Edits to a minibinder against the cyanophage Pam3 baseplate plug protein gp18

The target was the cyanophage baseplate Pam3 plug gp18 domain-containing protein.

Target sequence: MKYQIVLPVTANGSVSFDLDEIAIDFSWRTLRNGSMICDITTNDGENESKIGGRACVNLSPLLWESPWKSGKGNLYFMDKTGNDDPRYSEFNDRFILVYDDAYVFEGQGYAGD

Starting binder: MKKKDFKKLAKKIFEEYSDLELVPAFNILDDKYQVAYFSKDKDQDIQKLIYDKNGTITLKVYTFEDDDYDVETFEITQEQAEELIKEI

Predicted starting complex, target first:
């Protein structure tokens, strides 16, 4: 199931939320050319995972292959109208942050085919 | 473009980066396929190939400097894609 995470419309910011009993701290900053970078901390009660300086690339899994939920569930930005990378000025309208609780990383037959 | 052909295209385009510790990430969302190559040393996507079901194929190349990055976007025509796939 896919969920939208509502973000403040600010050039730099942070939000904290829980997904499937996992605590997530998500922060972002805007570079001088308008491109965005984020930092993500996840905590499932036993393990903490930190991802720093991750470029906010459209449809790219921001948690990557992190051991979160045994590789199920991920966050990504989606351009609802095109294929551009997100800009903060259009958060929640054109560019939404999505949590997909069934997202599967690196199991799509890509490697080894 | 079928998923298997998109995978072949991605493999062919990304062959030139075999010297990097790359981990491919494949994503299928409704009307789009995408695959990105990720550099473990930089913890970033460095190239991304996108297939839109409308037939558009886009390659994005990310260039990183310390606290900044730039992206360059290229369109790959269906003819170019077919030629690359058949060169295997």

All structures and binding effects described here were inferred by computation, not observed in experiments.

In step 1, the binder with I28A and F38Q was predicted to underperform the starting design, which remained the baseline. Both edits shrank hydrophobic side chains. Binder Ile28, in strand 1, had made no steady target contact, whereas Phe38, in strand 2, had rested against target Arg54 and Trp64. The variant could not be placed reliably on the target, and lost aromatic packing could not be separated from an effect on the fold.

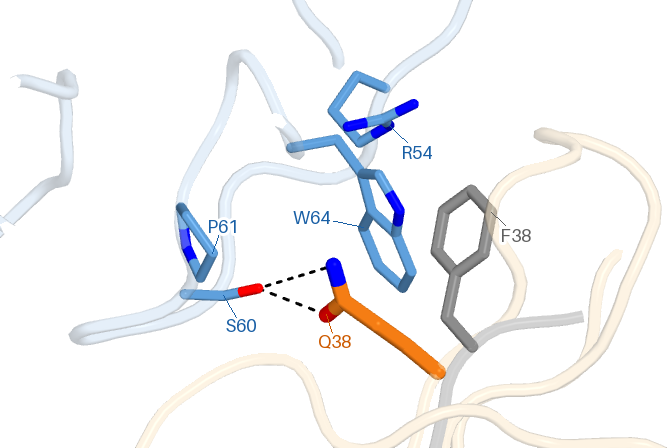
F38Q beside target Arg54 and Trp64, with the old side chain gray, the new one orange and target residues blue. Only one of the repeated predictions is pictured each time, with dashes for its possible hydrogen bonds; some don't hold up in repeat predictions, and the text doesn't count them.

Step 2 indicated that if Y62F were made, binding would probably be compromised. Binder Tyr62, in strand 4, had packed against target Val57 and hydrogen-bonded to Asp85. Phenylalanine keeps the ring but lacks the hydroxyl, so the bond to Asp85 likely mattered, although the variant's position was uncertain.

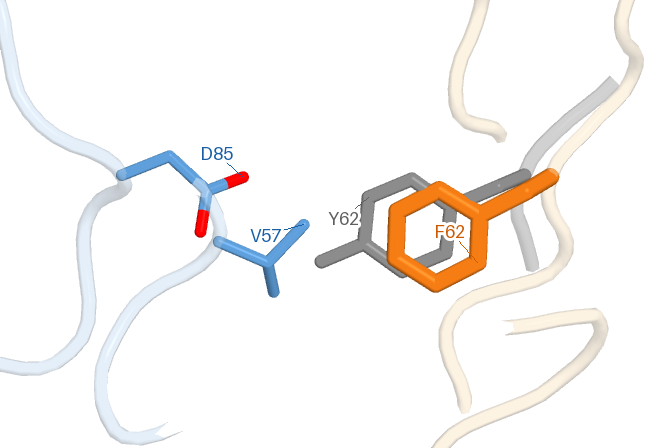
Y62F with target Val57 and Asp85.

In step 3, K32N with D68K seemed, in the prediction, to strongly disfavor complex formation. From a binder loop, Lys32 had hydrogen-bonded to target Asn83 and the Gly82 backbone, while Asp68 in strand 5 only grazed target Leu31. Asparagine may have been too short to take over, but no dependable complex emerged, and the charge reversal could also have contributed.

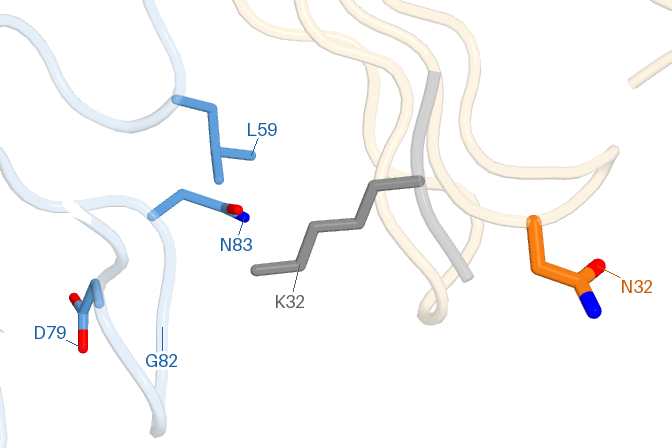
K32N, overlaid on the earlier pose, with target Asp79, Gly82 and Asn83.

In step 4, the binder with Q34S and I50L was predicted to outbind the baseline by a wide margin, and replaced it. In binder strand 2, Ser34 gave up glutamine's hydrogen bond to the backbone of target Leu59 but still packed on that residue. In strand 3, Leu50 met target Asn83 as isoleucine had. Binder strand 1 gained contacts: Ala25 with target Pro61, Asn27 with Tyr76, and a backbone hydrogen bond from Phe26 to Tyr103. The pair may have let the binder's sheet sit more closely.

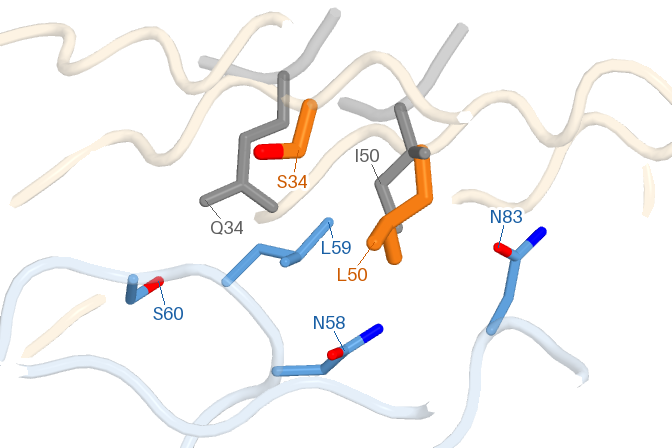
Q34S and I50L with target Asn58, Leu59 and Asn83.

Step 5 suggested that if D43Q and T56N were made, binding would probably be improved, and both joined the baseline. In binder strand 3, Gln43 exchanged a salt bridge with target Arg54 for a hydrogen bond. In strand 4, Asn56 made a backbone hydrogen bond to target Asn83, which threonine had hardly reached, and binder Asp52 came against target Gly82 and Asn83. A closer fit to that loop was a plausible cause, though neither edit was tested alone.

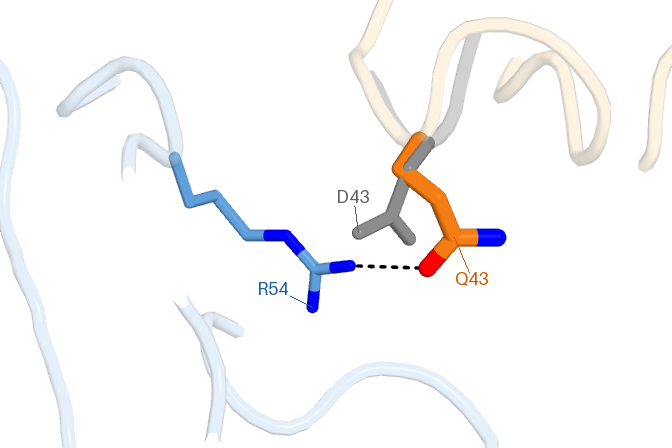
D43Q with target Arg54.

In step 6, relative to the baseline, P24I appeared to strongly disfavor the modelled complex. Binder Pro24, in strand 1, had lain against target Gly107 and Tyr110, whereas isoleucine found no steady partner. Binder Ala25 also lost target Phe105, and Phe26 lost its bond to Tyr103. Proline's compact ring and restricted backbone probably held this stretch in place.

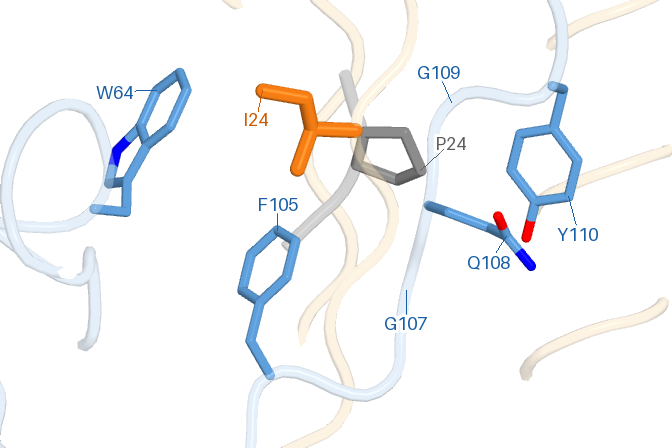
P24I with target Phe105, Gly107 and Tyr110.

In step 7, the binder with K60I was predicted to fall far short of the baseline. Binder Lys60, in strand 4, had only brushed target Asn83, Asp84 and Asp85, yet the variant had no trustworthy placement. Such light contacts explained little, but a positive charge near two aspartates may have offered attraction that isoleucine could not.

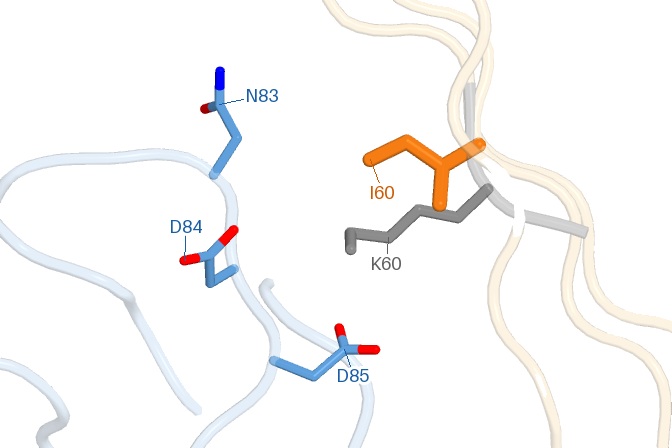
K60I with target Asn83, Asp84 and Asp85.

Step 8 indicated that with N27R and K48R, binding would probably be weakened. Binder Asn27, in strand 1, had hydrogen-bonded to the target Leu59 backbone and packed against Leu59, Tyr76 and Tyr103, but arginine kept only Tyr103. Binder Lys48, in strand 3, had contacted target Val57 through Ser60, whereas Arg48 merely leaned on Ser60. One or both arginines may have been too bulky.

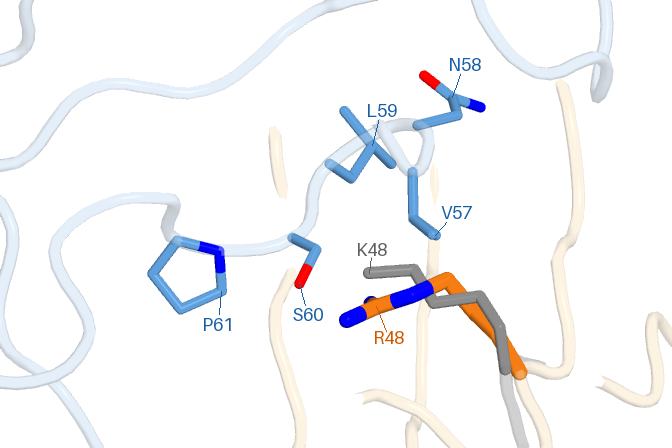
K48R with target Val57, Asn58, Leu59 and Ser60.

In step 9, K48D with K60V seemed, by computation, to heavily disfavor complex formation. The variant could not be positioned with confidence. Two binder lysines were removed and an acid was added near target Asp84 and Asp85, making a charge mismatch plausible. As step 7 suggested, losing Lys60 might have been enough.

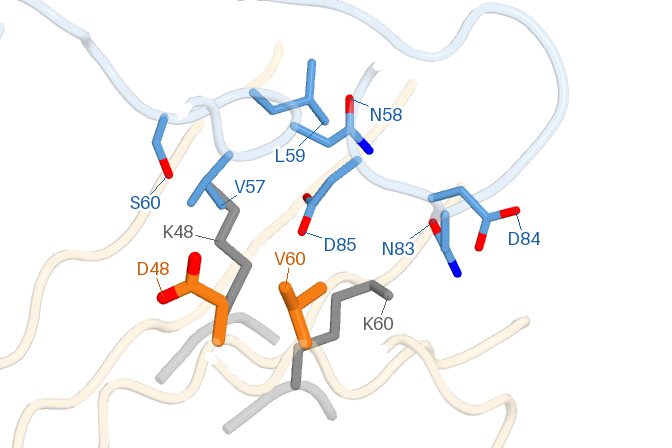
K48D and K60V, overlaid on the earlier pose, with target Val57, Ser60, Asp84 and Asp85.

In step 10, the binder with S34Q and F38E was predicted to bind much more weakly than the baseline. The restored binder Gln34 still touched target Leu59, and Glu38 formed a salt bridge with target Arg54 while staying against Trp64. However, the binder shifted and lost the strand 1 contacts gained in step 4. That pattern suggested a small residue suited position 34, though replacing the aromatic ring could also have been costly.

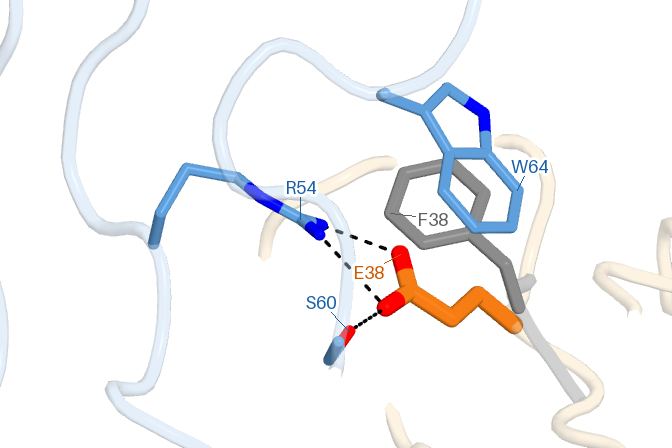
F38E with target Arg54 and Trp64.

Step 11 suggested that if N27Y and Y62M were made, binding would probably be severely compromised. Binder Tyr27 packed on target Pro61 and Tyr103 but lacked asparagine's bond to the Leu59 backbone. Met62 scarcely reached target Val57 and made no bond to Asp85. The binder moved, consistent with the loss of two polar anchors.

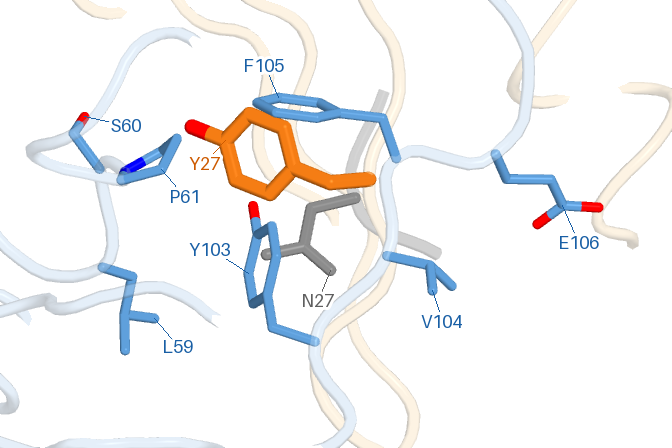
N27Y, with the old binder overlaid on the new pose, beside target Leu59, Pro61 and Tyr103.

In step 12, relative to the baseline, F26I with N56T appeared to disfavor the predicted complex. Binder Phe26 had packed on target Tyr110 and bonded through its backbone to Tyr103, and isoleucine held neither contact. Binder Thr56 kept the backbone bond to target Asn83, although Asp52 lost Gly82. The larger contact changes pointed toward position 26, without isolating it.

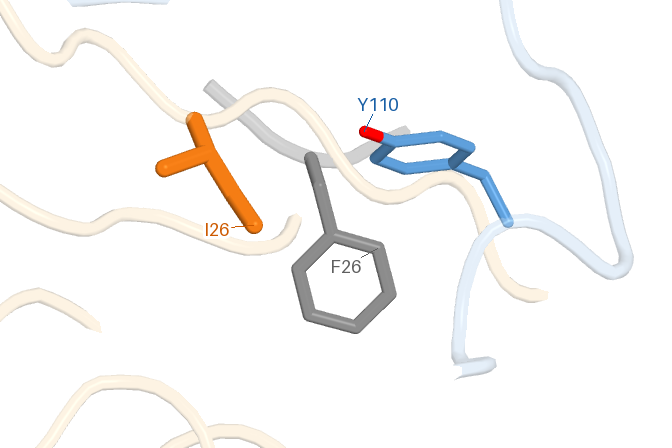
F26I, with the old binder overlaid on the new pose, beside target Tyr110.

In step 13, the binder with A25S was predicted to underperform the baseline. Binder Ala25 had sat against target Pro61, Trp64 and Phe105. Serine kept the two aromatics but lost Pro61, and binder Asn27 lost target Tyr76. A hydroxyl was probably ill suited to these nonpolar surroundings, where it found no hydrogen-bond partner.

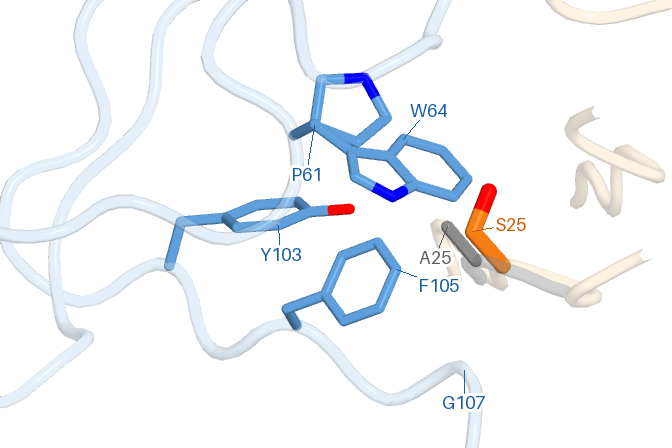
A25S with target Pro61, Trp64 and Phe105.

Step 14 indicated that if K48A were made, binding would probably be improved, and the edit entered the baseline. Binder Lys48 had packed on target Val57 and Leu59 and hydrogen-bonded to Ser60 and the Asn58 and Leu59 backbones. Alanine only grazed Val57. Meanwhile, binder Lys32 and Lys60 gained hydrogen bonds to the backbones of target Lys80 and Asn83, respectively. Confining a long, charged side chain may have cost more than its contacts repaid, and a small neutral one perhaps let its neighbors settle.

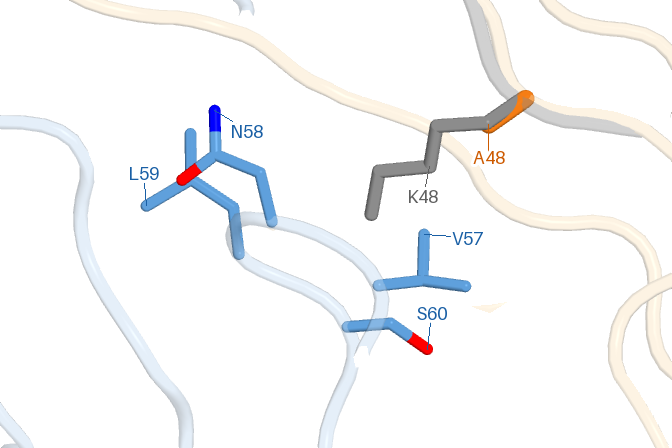
K48A with target Val57, Asn58, Leu59 and Ser60.

In step 15, P24L with F26D seemed to strongly disfavor the computed complex. Binder Leu24 packed on target Glu106 and Tyr110 and made a backbone hydrogen bond to Tyr103. Asp26 lacked phenylalanine's bond to Tyr103, and binder Asn27 lost its bond to target Leu59. Strand 1 had apparently rearranged, possibly through loss of the rigid proline, the new charge, or both.

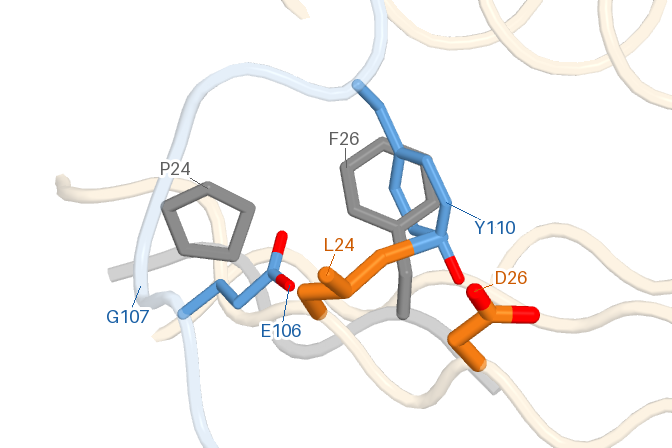
P24L and F26D, with the old binder overlaid on the new pose, beside target Glu106 and Tyr110.

In step 16, the binder with D45E and L50I was predicted to trail the baseline badly. In binder strand 3, Glu45 kept aspartate's salt bridge to target Arg54 and hydrogen bond to Ser60, and added packing on Val57. Ile50 kept target Asn83 but lost Asn58. Binder Asn27 also lost target Tyr103, and Lys32 lost Met78 and its bond to Lys80. These modest changes did not fully explain so large a drop.

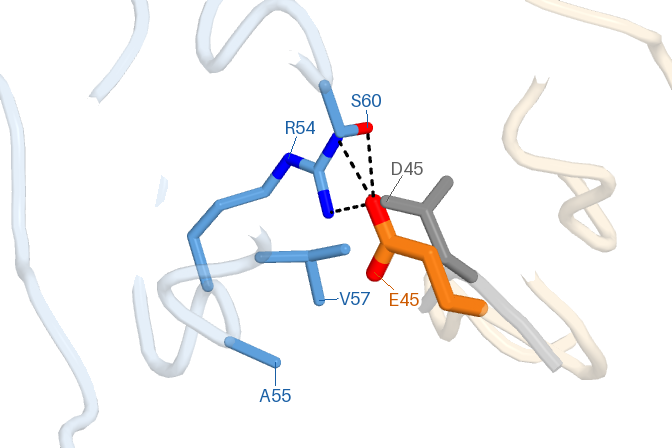
D45E with target Arg54, Val57 and Ser60.

The best design was the baseline from step 14, carrying Q34S, D43Q, K48A, I50L and T56N. It was predicted to bind far better than the start, with a confidently modelled interface.

Final binder: MKKKDFKKLAKKIFEEYSDLELVPAFNILDDKYSVAYFSKDKQQDIQALLYDKNGNITLKVYTFEDDDYDVETFEITQEQAEELIKEI

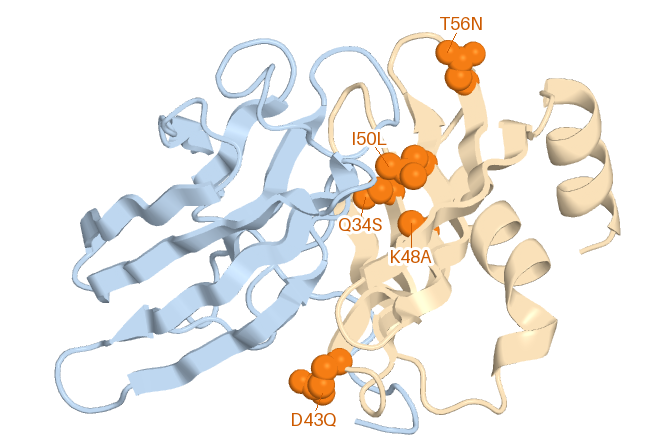
The final complex, with the target pale blue, the binder pale orange and side chains that differ from the start as orange spheres.

For this target, the predictions favored a binder strand 1 that fitted closely against a nonpolar, largely aromatic patch. That meant rigid Pro24 against target Tyr110, small nonpolar Ala25 against Pro61 and Phe105, and Phe26 with its backbone bonded to Tyr103. They also favored keeping binder Tyr62, with its hydroxyl on target Asp85, and positively charged Lys60 beside it, along with small neutral Ala48 near target Val57.

Support for other binder positions came from paired edits and was less direct. These were compact polar Asn27 and small Ser34 at target Leu59, long Lys32 at Asp79 and Lys80, aromatic Phe38 on Trp64, Gln43 and Asp45 near Arg54, and Leu50 and Asn56 at Asn83. Binder Gln44, Phe64, Tyr69 and Asp70 also lay in the interface but were never varied. The predictions argued against a polar residue at position 25, replacing Pro24, and removing the charge at 60 or the hydroxyl at 62, and more tentatively against bulky or charged side chains at 27 and 48.